# A minibinder against an isochorismatase family protein

The target is an isochorismatase family protein from Actinomycetes.

Target sequence: MTNALLLIDLQHGMCAPDGLLAASGIPAEVERRGVLDNARTALSAAREAGDTVIFVRLAFEKNFVNRTNRTSRFDDHEAAGRYVRGSQETDLYGGLVPQGDEALLNKGSVSAFPSTTLASLLDRNGVTSLTLAGVATHLAVESTAREAADRGFAVTVLEDACAGPAALHEHSVGQVLPGFAQVTSVAKWIGDR

Starting binder: MYPDPDEFSLEQLRRIVAAYDEAFINPDSPGSPYGGIPMSPETAEFYERLKRALREAEERAAA

Predicted structure:
């Protein structure tokens, strides 16, 4: 099995206490659950094992050409100029940044697949197994996991390296994700490798 | 949230503690992405629990 670790939307706008999502409660859950420390541990373990490491963030081109999501929420982002490349809200957060030739993908969608080169990148690296961390559990993480499973990957979600509003996180990890992914902790994932 | 360290075998504890050492503690680790970023108090407490469990498991194996 050739594994990739995918770190999703661990960026200032979504994780920082003063970021764009502060009112959603997501930054508070990131802190309360130790998400950044747990993601750091997973990242270090993935690098030591030689996994492909991929960072994904919500980041629009200035002309929004990479935006594939046509919902009102993304209309609001575009109208307000949120998450445009170069802005603080797109900066990766918590020291979780690419090293060497590790990829950073800018997406214009909830799932990491439709607006990026993720599928071709995984194919070129012979990846058959995806391990996911990031925010929000019930949105970008869940959507990416579901799509990855449909694309034929073995999917693992590191739930203690994910956050969302508490009730939605618990529903996602307990009721939804187990239908198409292995849901585990970072420590257990490391211990079982 | 954090699993109970007593759930892990000796070999699992060795791998887990090594990963925490590499991620947070080893200043000589090439390419550490987190140089100078302190471990949160909650992570530090879990890490101490892991190290205690590892020490105890190693002592049992040596007996």

Every structure here is a prediction, and every binding outcome is inferred from those predictions rather than measured.

## Helix 1 and the loop that follows it

Trial 1. With the starting binder as the parent, what is the effect of leucine in place of Tyr20 and tyrosine in place of Phe24?

Result: Computed binding goes down, so the parent stays. Leu20 still rests against the target's Thr41. Tyr24 keeps contact with the target's Arg40 but trades packing on its Asp37 for a hydrogen bond to that residue's backbone. The binder's Ala23 also loses contact with Arg40. Either helix 1 change could be responsible.

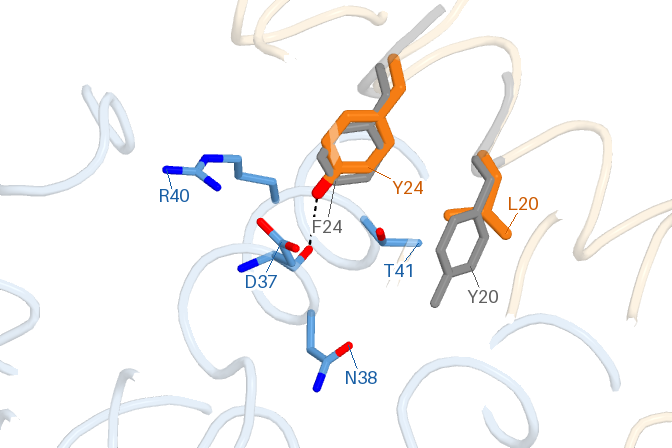
Leucine in place of Tyr20 and tyrosine in place of Phe24, with old side chains gray, new ones orange, and target residues Asp37, Arg40 and Thr41 blue. The close-ups each come from a single predicted structure, whose polar contacts are dashed; a bond that most other predictions lack is treated as absent in the text.

Trial 2. How does helix 1 fare with serine in place of Gln12 and arginine in place of Glu22?

Result: Predicted binding is reduced, and both changes are dropped. Arg22 turns a like-charge encounter with the target's Glu48 into a salt bridge. Ser12, however, gives up glutamine's hydrogen bond to the target's Asp192 and bonds to the backbone of neighboring Gly191. That exchange may outweigh the salt bridge, though neither change is tested alone.

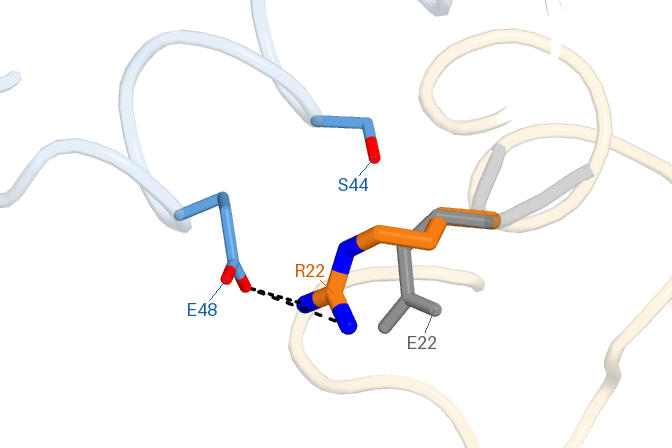
Arginine in place of Glu22, with the target's Ser44 and Glu48.

Trial 3. What about tyrosine in place of Gln12 with leucine in place of Ile16?

Result: Computed binding falls sharply, and the parent is kept. In the parent, Gln12 meets the target's Gly191 and Asp192, while Ile16 nestles against its Ala187, Ile190 and Gly191. The variant cannot be placed reliably, so a poor fit to this patch is only a possible explanation.

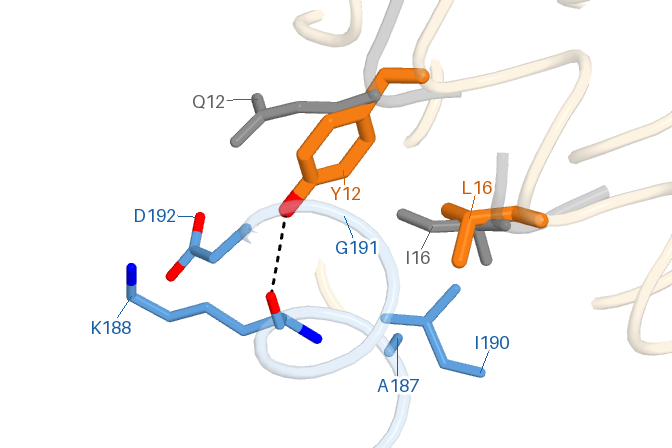
Tyrosine in place of Gln12 and leucine in place of Ile16, with the target's Ala187, Ile190, Gly191 and Asp192.

Trial 4. What follows from phenylalanine in place of Ile16 and threonine in place of Tyr34?

Result: The pair is predicted to diminish binding greatly and is discarded. The parent's loop residue Tyr34 lies against the target's Arg40, Gly95 and Leu96. Threonine may be too small for that surface, or phenylalanine too bulky at position 16, but the variant's position is too uncertain to tell.

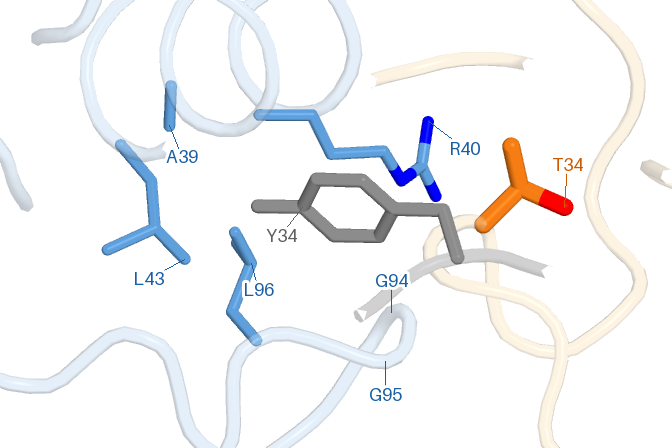
Threonine in place of Tyr34, with the target's Arg40, Leu43, Gly95 and Leu96.

Trial 5. How does the loop respond to asparagine in place of Gly31?

Result: Predicted binding is essentially unchanged, and glycine stays. Gly31 only grazes the target's Arg47 and Gln99, and Asn31 likewise brushes its Ser44 and Arg47. The binder's Ala23 loses contact with the target's Arg40 at no evident cost.

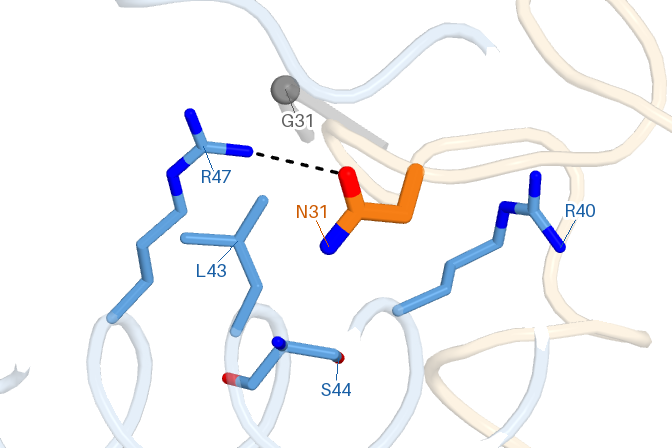
Asparagine in place of Gly31 near the target's Ser44 and Arg47, with the parent overlaid on the new pose.

Trial 6. What does asparagine in place of Ala23 do in helix 1?

Result: Computed binding goes down, so alanine remains. Asn23 gains a hydrogen bond to the target's Ser44 but loses alanine's packing on its Arg40. The binder's Phe24 and Tyr34 also lose packing on the target's Arg40 and Gly95, respectively. The larger, polar side chain may unsettle its neighbors, even though the binder's Glu22 no longer sits close to the target's Glu48.

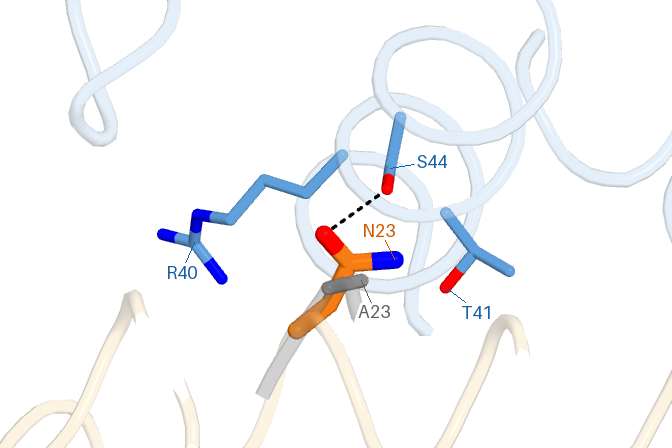
Asparagine in place of Ala23, with the target's Arg40, Thr41 and Ser44.

## Binder position 40 and the face of helix 1

Trial 7. What happens with lysine in place of Ser40, in the loop before helix 2?

Result: Predicted binding is improved, and this design becomes the parent. Serine's side-chain hydrogen bond to the target's Asp37 goes, but the backbone bond survives. Lysine's long chain lies along the target's Gly34 and Asp37, and its positive tip forms a salt bridge with the target's Glu31. Both reach and charge appear to suit this acidic patch.

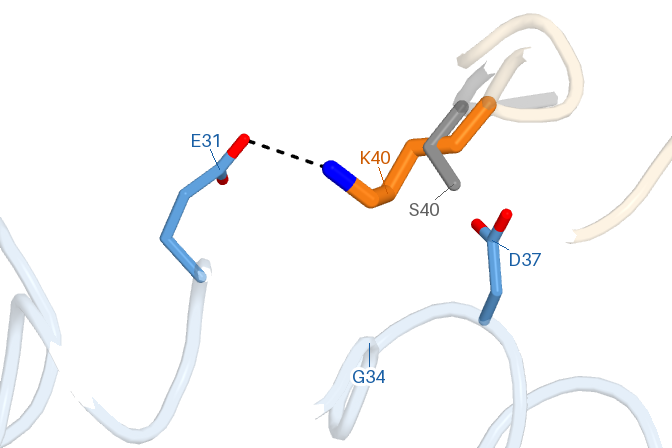
Lysine in place of Ser40, with the target's Glu31, Gly34 and Asp37.

Trial 8. What is the effect of leucine in place of Ile16 and methionine in place of Phe24?

Result: Predicted binding is greatly reduced, and neither change is kept. Leu16 holds the target's Ala187 and Ile190 but loses its Gly191. Flexible Met24 finds no lasting contact where the ring covered the target's Asp37 and Arg40. The binder's Phe8 also loses the target's Lys188, and new contacts from binder residues Pro3, Gln12 and Arg15 evidently do not compensate. The cost cannot be divided between the changes.

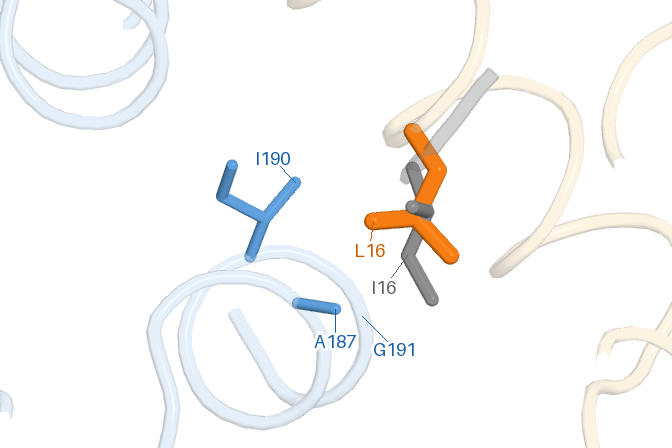
Leucine in place of Ile16, with the target's Ala187, Ile190 and Gly191.

Trial 9. How do phenylalanine in place of Arg15 and lysine in place of Glu22 fare?

Result: Computed binding drops, leaving the parent as it is. Arg15 hydrogen-bonds to the target's backbone at Gly191 and Arg193, whereas Phe15, with no side-chain donor, merely skims its Ile190. Lys22 gains a salt bridge with the target's Glu48, and the binder's Gln12 a bond to the Gly191 backbone. Losing arginine plausibly outweighs these gains.

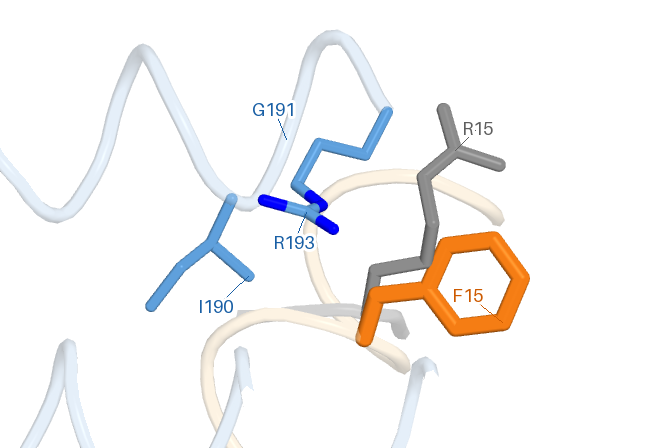
Phenylalanine in place of Arg15, with the target's Ile190, Gly191 and Arg193.

Trial 10. What does alanine in place of Lys40 do?

Result: It is predicted to diminish binding, so lysine stays. Ala40 keeps the backbone hydrogen bond to the target's Asp37 but loses the packing and the salt bridge with its Glu31. This supports a role for the lysine side chain itself.

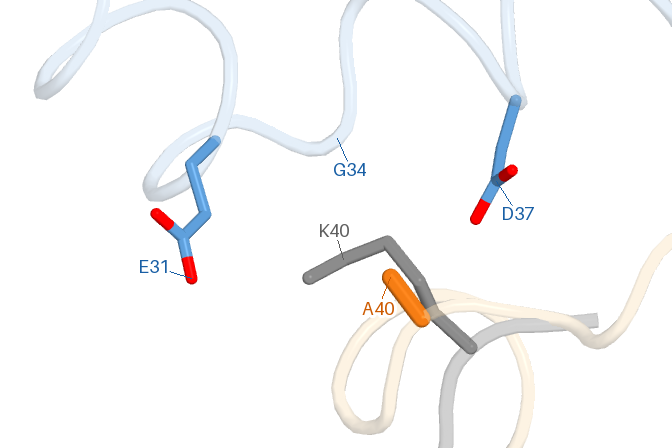
Alanine in place of Lys40, with the target's Glu31, Gly34 and Asp37.

## The connecting loop and its flanking helices

Trial 11. What comes of glycine in place of Ser32?

Result: Computed binding holds about level, and serine is retained. Neither loop residue touches the target consistently. Contacts gained elsewhere, by the binder's Pro3, Glu22 and Tyr34, bring no clear benefit.

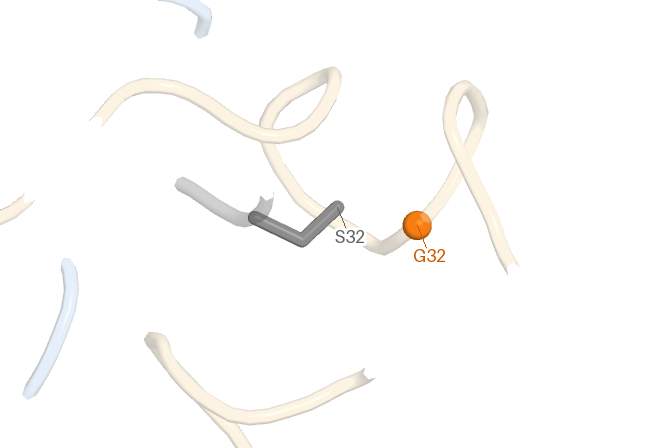
Glycine in place of Ser32, with the parent overlaid on the new pose and no target residue near enough to draw.

Trial 12. How does helix 2 respond to valine in place of Glu42?

Result: Computed binding goes up, and Val42 joins the parent. Glu42 makes no stable contact, and valine only brushes the target's Arg32, Arg33 and Gly34, so local contacts explain little. The benefit may be indirect: the binder's Met1 gains a backbone hydrogen bond to the target's Glu159, while Tyr2 and Glu22 settle against the target's Asn38 and Glu48, respectively.

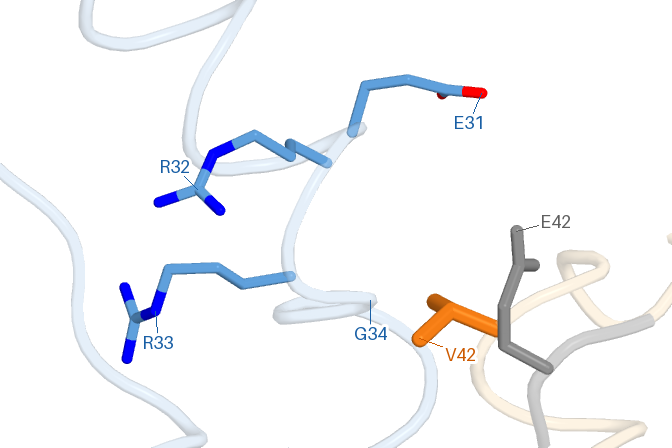
Valine in place of Glu42, with the target's Glu31, Arg32, Arg33 and Gly34.

Trial 13. What happens with tyrosine in place of both Gly31 and Phe46?

Result: The pair is predicted to boost binding and is carried forward. Where Gly31 hardly reaches the target's Arg40, Tyr31 spreads over its Ser44, Arg47 and Glu48 and makes a backbone hydrogen bond to Arg47. The binder's Ser32 now bonds to the target's Arg40, and Glu22 loses its like-charge contact with Glu48. In helix 2, Tyr46 rests on the target's Ala187 as phenylalanine does. The contacts point toward Tyr31, but no variant isolates it.

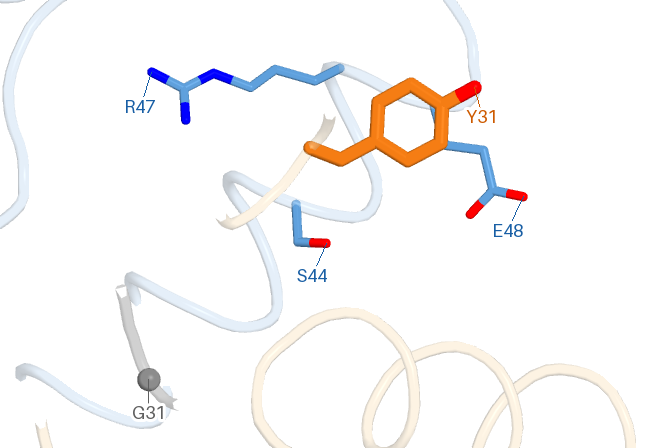
Tyrosine in place of Gly31 near the target's Ser44, Arg47 and Glu48, with the parent overlaid on the new pose.

Trial 14. What is the effect of serine in place of Lys40 in this parent?

Result: Computed binding goes down steeply, and lysine stays. The binder shifts, so that position 40 leaves the target's Glu31 and Asp37 to rest on its Gln88 and hydrogen-bond to its Asp91. Lysine may help hold the binder in position. Yet the starting design occupies the original site with serine, so the effect seems to depend on the surrounding sequence.

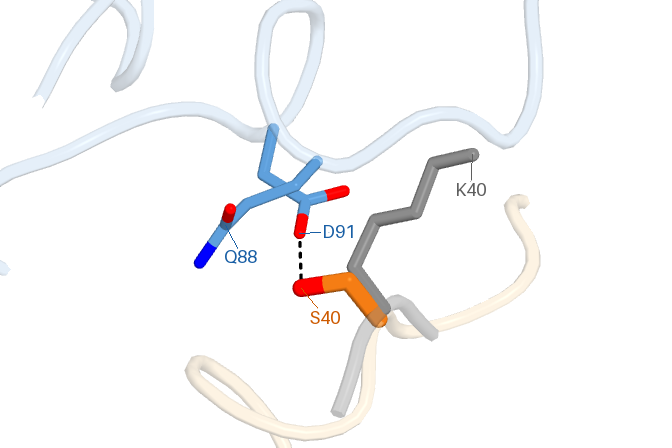
Serine in place of Lys40 near the target's Gln88 and Asp91, with the parent overlaid on the new pose.

Trial 15. How does the loop fare with alanine in place of Pro33?

Result: Predicted binding is reduced, so proline remains. Pro33 only grazes the target's Arg47 and Gln99, and Ala33 its Gly95. However, the binder's Tyr31 and Ser32 lose their hydrogen bonds to the target's Arg47 and Arg40. Proline's rigid ring probably shapes the loop for its neighbors.

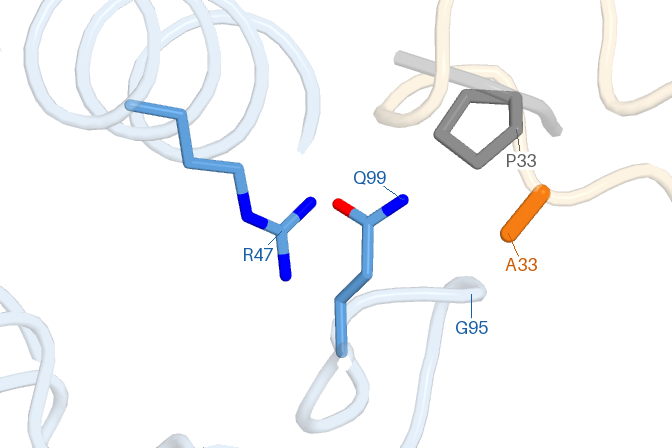
Alanine in place of Pro33, with the target's Arg47, Gly95 and Gln99.

Trial 16. What does glutamine in place of Arg15 do in helix 1?

Result: Computed binding goes down, and arginine is kept. The hydrogen bond to the target's backbone moves from Gly191 to Arg193. Since both glutamine here and the earlier phenylalanine variant fall short, arginine's length or charge may matter beyond simply offering a hydrogen bond.

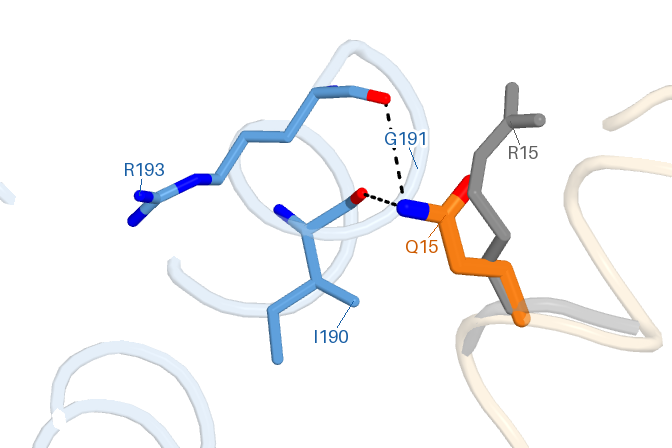
Glutamine in place of Arg15, with the target's Ile190, Gly191 and Arg193.

## The interface as a whole

The best design comes from trial 13, with tyrosine in place of Gly31 and Phe46, lysine in place of Ser40, and valine in place of Glu42. Its predicted binding is greatly improved over the start, and its interface is modelled with confidence.

Final binder: MYPDPDEFSLEQLRRIVAAYDEAFINPDSPYSPYGGIPMKPVTAEYYERLKRALREAEERAAA

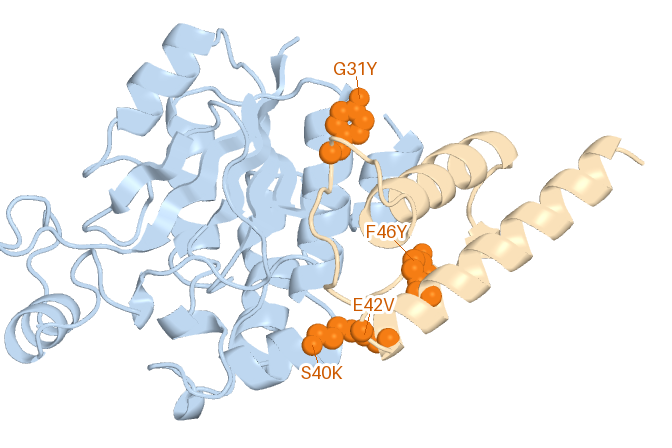
The final complex, with the target pale blue, the binder pale orange, and side chains that differ from the start as orange spheres.

The predictions favor a long, positive side chain at binder position 40, where lysine reaches the target's Glu31 and joins the binder's Thr43 against the target's Asp37. In helix 1, they favor Ile16 on the target's nonpolar Ala187 and Ile190, with Gln12 and Arg15 supplying hydrogen bonds nearby. Small Ala23 and aromatic Tyr20 and Phe24 appear to suit the target's Asp37, Arg40 and Thr41. In the loop, the preference is for a broad ring at 31 and a rigid proline at 33, and in helix 2 for valine over glutamate at 42 and an aromatic ring at 46. Support for the side chains favored at binder positions 12, 16, 20, 24, 31 and 46 comes only from paired changes.

The predictions disfavor short side chains at binder position 40, asparagine at 23, alanine at 33 and the tested replacements for Arg15. They also caution against giving up existing contacts for a salt bridge to the target's Glu48, and against disturbing the binder's Ile16, since every pair that alters it greatly reduces computed binding.